User: The target is a NIPSNAP domain-containing protein from Alphaproteobacteria, possibly just one domain of it: MIIDHRTYYTKAARTGDFLSLWERMALPYQMKYLEDFIGMFTCDVGDLSQIVHLWRYENQGERERRRTEMYQDPGWLQYIEELKASELLVKMENKILKPVSFSPMQ

The starting binder is a nanobody: EVQLVESGGGLVQAGGFLRLSCELRGSTLSRYAMAWFRQAPGKEREFVAGMSSSGDAAEFVKGRFTISRDNAKSTVYLQMSSLKPEDTAIYFCARMNSRFLGKREALFPYWGRGTQVTVSS

Folding the sequences together gives this model.
């Protein structure tokens, strides 16, 4: 099992605009193709421009296969065009995490 | 191919009860969060009840509707009691691609065709 810990950084005071765009245009395709959505979170203390979302996969091969299928969907491509035009994001990053033996999530 | 097949709907008198069933075909049930939504004429779909893969339930029709699952039969149930005319709707079974339950319609990529529940006064 792996965790894809994804962090988006928005322009100052624009996290709400990004969340609205993502919910409207990205969410349906991520729910269609990806697995397992854990949650999406804003940062309350620290860098307030951050939005974190977490996904669980059985392994890296499954993550790559599922994301590749999503990237080919015309609806996802439309979201990407809207995201580019919006200029809401300044940076994106991810970390691929593995559970330690005593983690409740395995 | 993943398929959701609802059954158990029908006409029932106010105060009565009904059990809806949803069979998941083409996949195992034990891995996934499942939910029931309903849609009355002219209204949007609304969340009724759902259950995570671990069995944590969320039920919006307070004290009257209970969700349960039988993983061996790949079936999810909605036990409906003390039925009222305002419960009249098409009831839909839905599945997430996640073990974690969400309540928004947009979180569910798989839907059944629905089963009609009509509650007469």
């Amino acid at each position: 099992m792996i965790i894809d810990h994804r962090t988006y950084y928005t322009k100052a005071a624009r996290t709400g605009d990004f969340l609205s765009l993502w919910e409207r245009m990205a969410l349906p395709y991520q729910m269609k193709y990806l697995e397992d959505f854990i949650g999406m979170f804003t940062c309350d203390v620290g860098d307030l421009s951050q939005i974190v979302h977490l996904w669980r996969y059985e392994n890296q091969g499954e993550r790559e296969r599922r994301r590749t299928e999503m990237y080919q969907d015309p609806g996802w491509l439309q979201y990407i065009e809207e995201l580019k035009a919006s200029e809401l994001l300044v940076k994106m990053e991810n970390k691929i995490l593995k559970p330690v033996s005593f983690s409740p999530m395995q | 191919e993943v398929q959701l097949v609802e059954s158990g709907g029908g006409l029932v008198q106010a105060g009565g009860f009904l059990r809806l069933s949803c069979e998941l075909r083409g996949s195992t049930l034990s891995r996934y969060a499942m939910a029931w939504f309903r849609q009355a004429p002219g209204k949007e779909r609304e969340f009724v009840a759902g259950m995570s893969s671990s069995g944590d339930a969320a039920e919006f029709v307070k004290g009257r509707f209970t969700i349960s699952r039988d993983n061996a039969k790949s079936t999810v149930y909605l036990q409906m009691s003390s039925l009222k005319p305002e419960d009249t709707a098409i009831y839909f079974c839905a599945r997430m691609n996640s073990r974690f339950l969400g309540k928004r319609e947009a979180l569910f990529p798989y839907w059944g065709r629905g089963t009609q529940v009509t509650v007469s006064s």

How does it sit on the target?

Expert: Mostly through CDR3. Numbering sequentially along each chain, binder residues 97 to 100 lie against the target's M31 to I38, a stretch running from a helix through an acidic loop into a strand. The binder's R104, L107 and P109 meet the helical residues E23, L27, M31 and K32, while R31 and Y32 in CDR1 reach the loop. Every structure and outcome here is computed, and none is measured.

User: The binder's N97 hydrogen-bonds to the backbone of the target's M31 and K32. Would N97→K hurt how it sticks?

Expert: Yes, it's predicted to hurt badly. No reliable binding pose emerges. Lysine is probably too long to replace a short amide in bonding to that backbone.

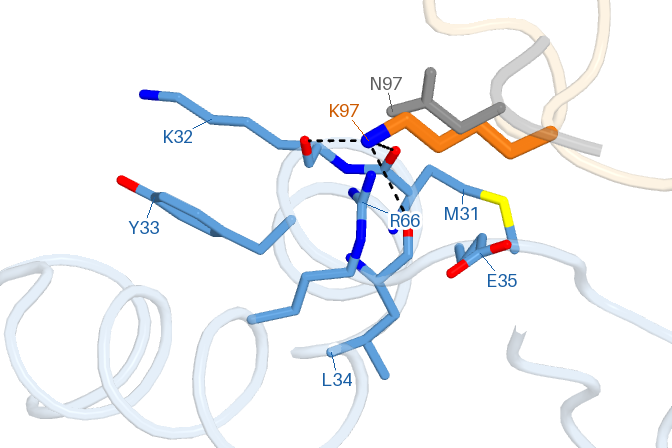
N97→K near the target's M31 to E35 and R66, with the old side chain gray, the new one orange and target residues blue. Each close-up shows one of several predicted models, with close polar atoms joined by dashes; the discussion ignores those that don't recur across predictions.

User: In CDR3, R104 forms a salt bridge with the target's E23, and P109 rests on its M31 and K32. Quick sanity check on R104→I + P109→E: gain, loss, or wash?

Expert: A large predicted loss, with no convincing placement on the target. Removing a charge pair could contribute, as could putting a carboxylate against methionine, but this step can't separate them.

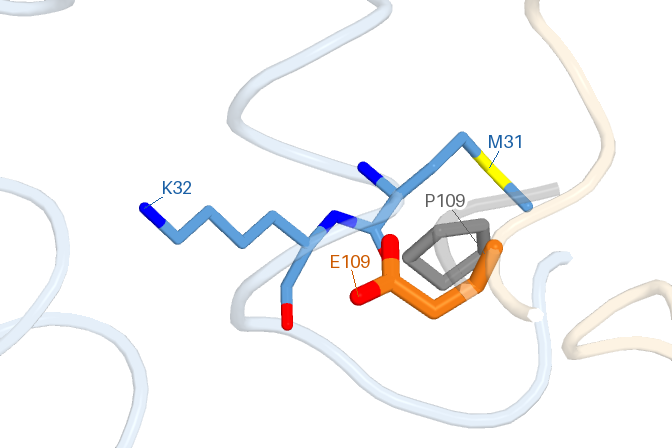
P109→E beside the target's M31 and K32.

User: Back to N97 and its bonds to the target's backbone. Would N97→D make the binder better?

Expert: Probably not; the prediction looks worse. D97 only grazes the target's M31 and L34 to D36, and the binder's Y32 loses its hydrogen bond to E35, though some packing appears elsewhere. Aspartate matches asparagine in size, but it likely suffers from being unable to donate hydrogen bonds and from the acidic loop nearby.

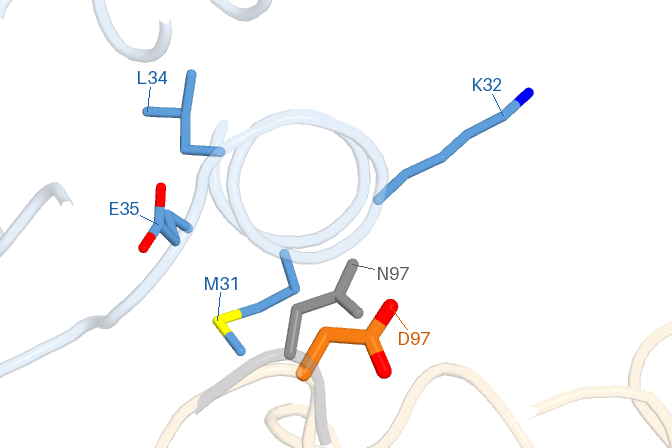
N97→D with the target's M31, K32, L34 and E35.

User: The binder's R99 holds the target's D36 by a salt bridge and a backbone hydrogen bond, and lies against the like-charged R56. Would R99→F + N97→T, which also replaces the backbone-binding amide, hurt?

Expert: Yes, severely, according to the prediction, which finds no dependable pose. Phenylalanine can't pair with D36, and threonine may not reach the target's backbone. Either could be responsible.

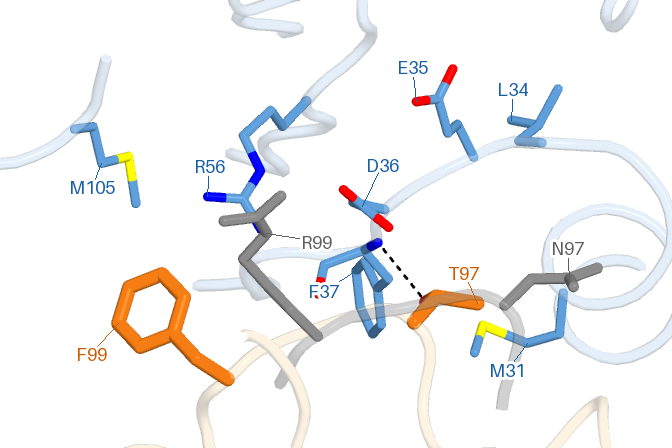
N97→T + R99→F near the target's M31, L34 to F37, R56 and M105.

User: F100 in CDR3 packs against the target's I38 and M105. Is F100→L a gain, a loss, or a wash?

Expert: A predicted wash. Leucine gives up M105 but keeps I38, which suggests that a long enough hydrophobic side chain can do the job without a ring.

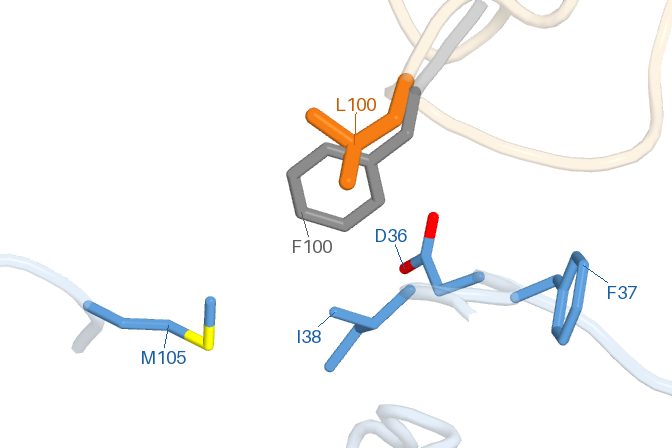
F100→L with the target's D36, F37, I38 and M105.

User: Would F100→V, at that same contact with I38 and M105, improve the binder?

Expert: Probably not; it's predicted to be far worse. Valine makes no lasting contact, and small gains at the binder's N97 and S98 don't compensate. It is shorter than leucine and branches next to the backbone, so it probably can't reach I38.

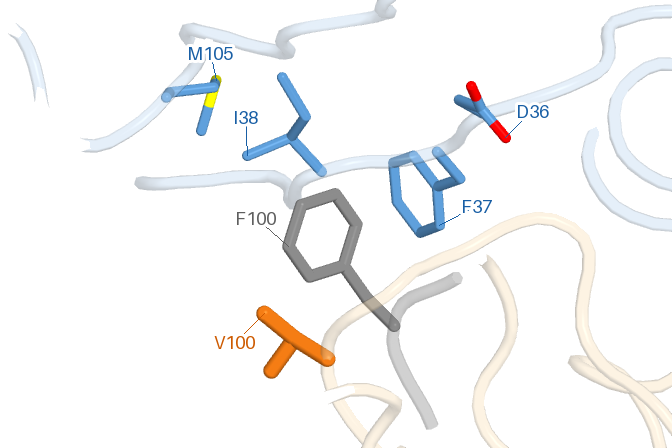
F100→V beside the target's D36 to I38 and M105.

User: Would N97→Y hurt, with a ring replacing the amide that bonds to the target's M31 and K32?

Expert: Yes, it's expected to hurt a great deal, and the binder finds no well-defined position. Together with lysine and aspartate, this suggests a tight site that needs a small, neutral hydrogen-bond donor.

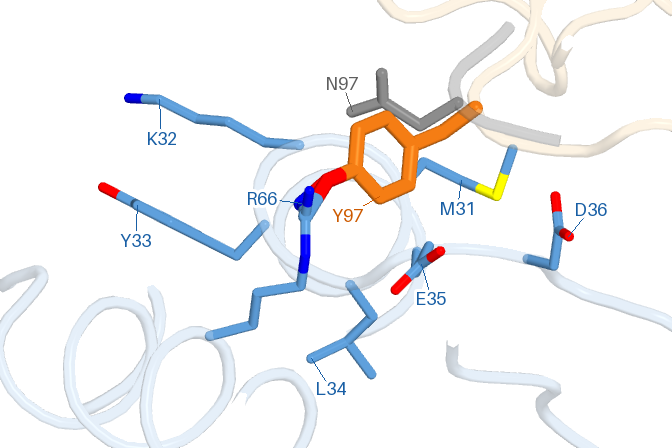
N97→Y near the target's M31 to D36 and R66.

User: What about R104→S + P109→A, changing the partners of the target's E23 and of its M31 and K32? Gain, loss, or wash?

Expert: A loss, as modelled. S104 has no stable partner, and A109 merely brushes M31 and K32. The binder's N97 and M96 pick up contacts, but S98 loses its packing on D36 and F100 its packing on M105. The smaller side chains may leave the helix poorly covered, though neither is tested alone.

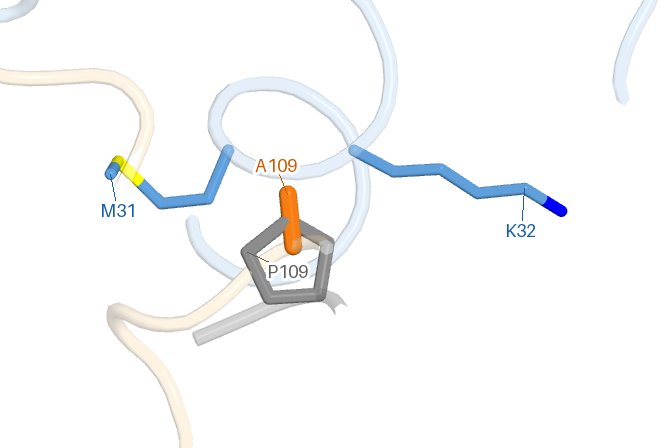
P109→A beside the target's M31 and K32.

User: A106 in CDR3 only skims the target's L27 and M31, while P109 sits on M31 and K32. Would A106→R + P109→V make the binder better?

Expert: Probably, yes. Predicted binding improves, and this pair becomes the baseline. R106 hydrogen-bonds to the backbone of the target's E23, and V109 packs against M31. Arginine plausibly supplies reach that alanine lacks, while valine keeps a nonpolar surface on the methionine. The credit belongs to the two together.

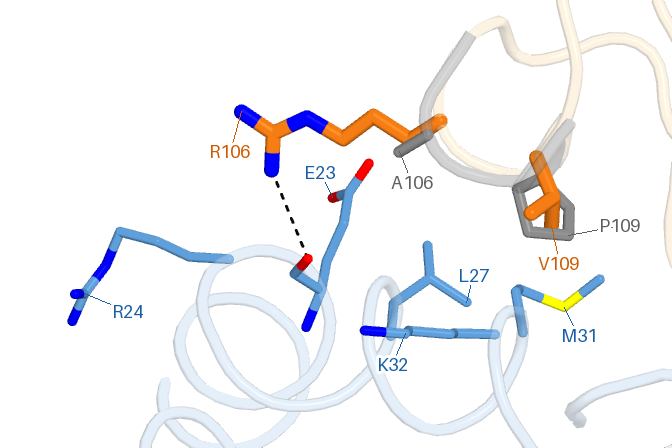
A106→R + P109→V with the target's E23, R24, L27, M31 and K32.

User: In this baseline, F100 touches the target's D36, I38, R56 and M105, and R104 still pairs with E23. Would F100→Y + R104→K hurt?

Expert: No, likely no real effect on predicted binding, so the baseline stays. Tyrosine keeps phenylalanine's contacts, while K104 has no persistent hold on the target. The salt bridge to E23 therefore seems dispensable here, unless tyrosine is offsetting its loss.

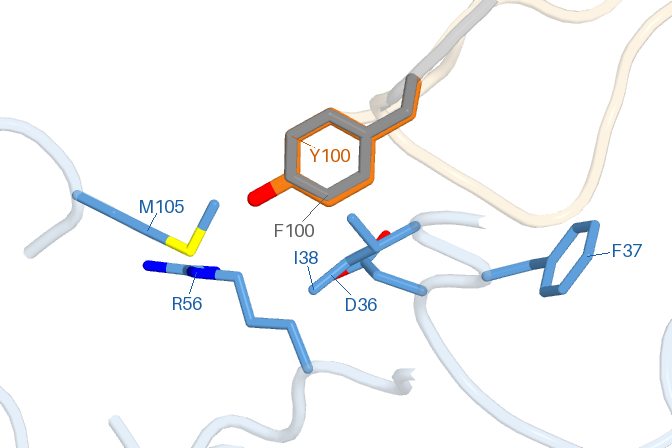
F100→Y with the target's D36, F37, I38, R56 and M105.

User: R31 in CDR1 pairs with the target's E35, close to the like-charged R56. N97 keeps its backbone bonds and also touches E35. Quick check on R31→H + N97→Y: gain, loss, or wash?

Expert: A heavy predicted loss, without a trustworthy pose. N97→Y does the same by itself on the starting design, so it may be enough to explain this, and we learn little about histidine.

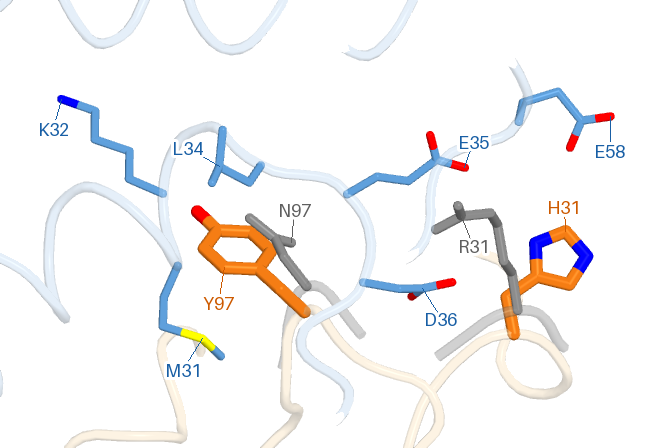
R31→H + N97→Y near the target's M31, K32, L34 to D36 and E58.

User: The binder's Y32 touches and hydrogen-bonds to the target's E35. S98 lies against D36 and F37 and bonds to the F37 backbone. Would Y32→W + S98→N be an improvement?

Expert: Probably not; the prediction looks unchanged. W32 no longer holds E35. N98 keeps serine's contacts and adds the target's M31, while the binder's R106 settles against E23. Asparagine probably fits because it can still make the backbone bond, and the gains may balance the loss.

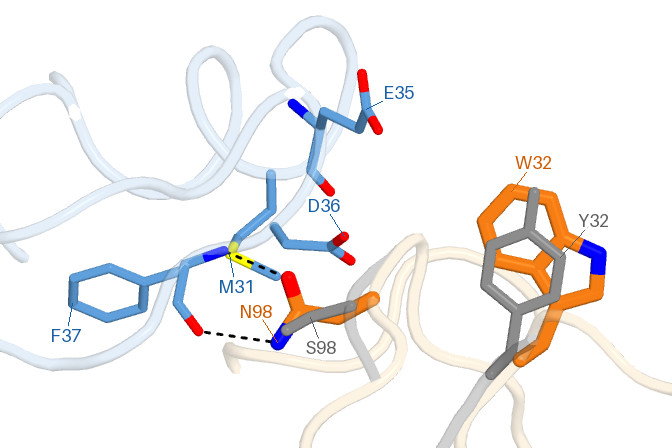
Y32→W + S98→N with the target's M31, E35, D36 and F37.

User: Would S98→M + F100→Y hurt? That changes the serine bonded to the target's F37 and the ring lying on D36, I38, R56 and M105.

Expert: Yes, it's predicted to hurt a lot. M98 spreads over the target's M31, E35 to F37 and W55, but loses the backbone bond. Y100 keeps only D36 and I38, the binder's R99 loses a salt bridge to E58, and L107 comes off F37. Since Y100 is tolerated alongside K104, methionine is the likelier cause. It may wedge its neighbors away, so touching more of the target needn't mean fitting better.

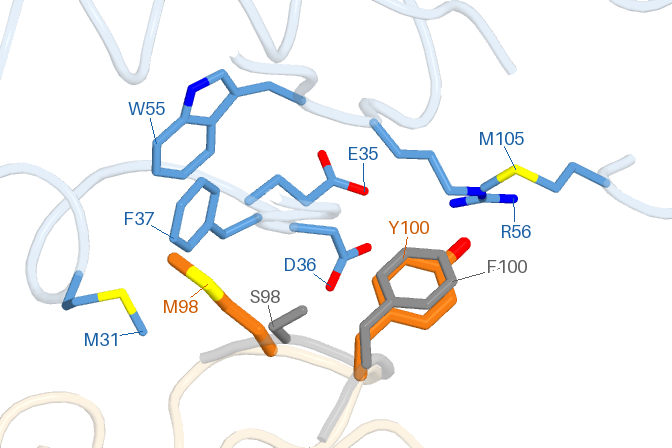
S98→M + F100→Y with the target's M31, E35 to F37, W55, R56 and M105.

User: R31→V + S98→H alters the binder's salt bridge to the target's E35 and its contacts with D36 and F37. Gain, loss, or wash?

Expert: A large computed loss, and the binder docks differently. V31 makes no consistent contact, and H98 lands on the target's L27 and M31. Histidine may be too bulky for serine's place, but the missing charge could matter too.

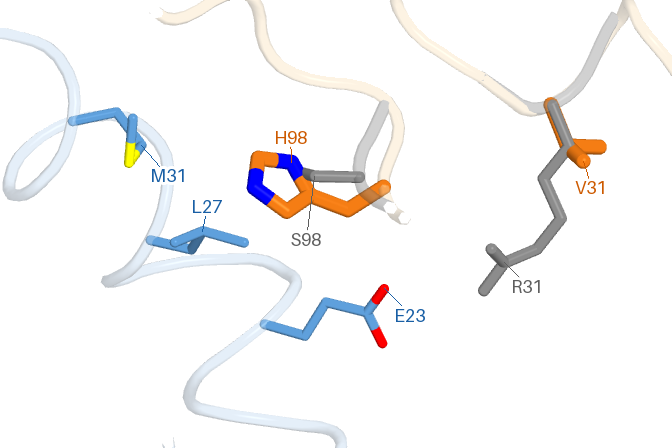
R31→V + S98→H near the target's E23, L27 and M31, with the baseline overlaid on the variant's pose.

User: L107 in CDR3 covers the target's L27, M31 and F37, and S98 bonds to the F37 backbone. Would S98→D + L107→A make the binder better?

Expert: Probably not; it looks far worse, with no credible pose predicted. Aspartate would put a negative charge beside the target's D36, and alanine would leave a hydrophobic patch uncovered. Their shares of the damage are unknown.

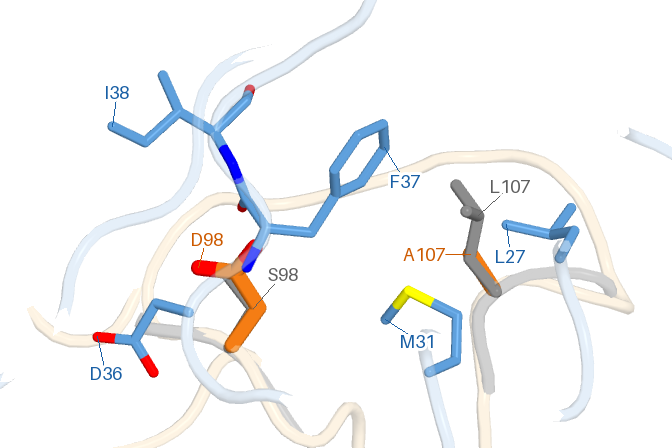
S98→D + L107→A near the target's L27, M31 and D36 to I38, with the variant overlaid on the baseline's pose.

User: Would Y32→K hurt, given that this CDR1 tyrosine rests on the target's E35 and hydrogen-bonds to it?

Expert: No, it's actually predicted to help, and it joins R106 and V109 in the baseline. The binder's K32 still packs against E35 and now forms salt bridges with E35 and D36. As the only replacement in this step, it earns the credit, probably because a flexible positive side chain suits the acidic loop better than a neutral ring.

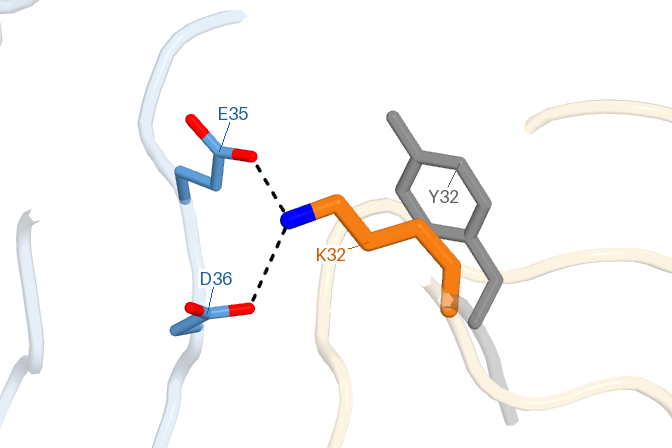
Y32→K with the target's E35 and D36.

User: The binder's V109 sits on the target's M31. Is V109→I a gain, a loss, or a wash?

Expert: A wash in the prediction, so valine stays. Isoleucine keeps M31 and also reaches the target's K32, but the added contact brings no clear benefit.

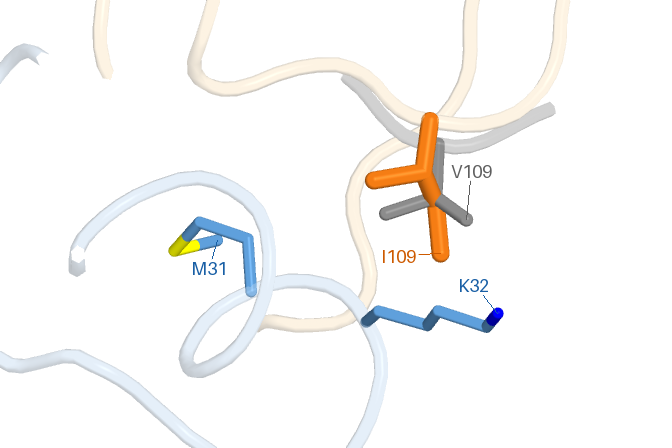
V109→I beside the target's M31 and K32.

User: Which design comes out best overall?

Expert: The one carrying Y32→K + A106→R + P109→V, which is predicted to bind far better than the start and has a confidently modelled interface: EVQLVESGGGLVQAGGFLRLSCELRGSTLSRKAMAWFRQAPGKEREFVAGMSSSGDAAEFVKGRFTISRDNAKSTVYLQMSSLKPEDTAIYFCARMNSRFLGKRERLFVYWGRGTQVTVSS

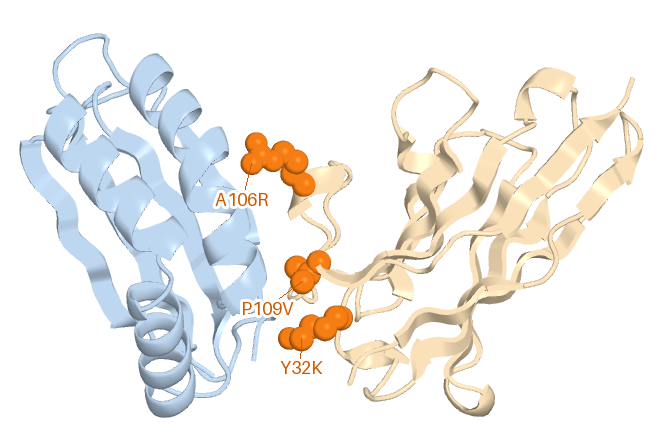
The whole final complex, with the target pale blue, the binder pale orange and the side chains that differ from the start as orange spheres.

User: So what does this target want from a binder?

Expert: The predictions favor a CDR3 that hydrogen-bonds to the target's backbone, flanked by hydrophobic packing and positive charge. Binder position 97 wants asparagine, for the backbone of the target's M31 and K32. Position 98 wants a small, neutral polar residue, serine or perhaps asparagine, for the backbone of F37.

The target's acidic E35 and D36 favor lysine at binder position 32. R99, which pairs with D36 and E58, looks worth keeping, though it is never replaced alone. Position 100 needs enough hydrophobic length to reach I38, as phenylalanine, leucine and apparently tyrosine have. Along the helix, the favored arrangement is leucine at 107 over L27, M31 and F37, valine or isoleucine at 109 on M31, and arginine at 106 bonding to the backbone of E23 and R24. The salt bridge from R104 seems less important.

The predictions argue against replacing N97 or shortening position 100 to valine. Less certainly, since these changes come in pairs, they also disfavor bulk or negative charge at 98, alanine at 107, and alanine or glutamate at 109.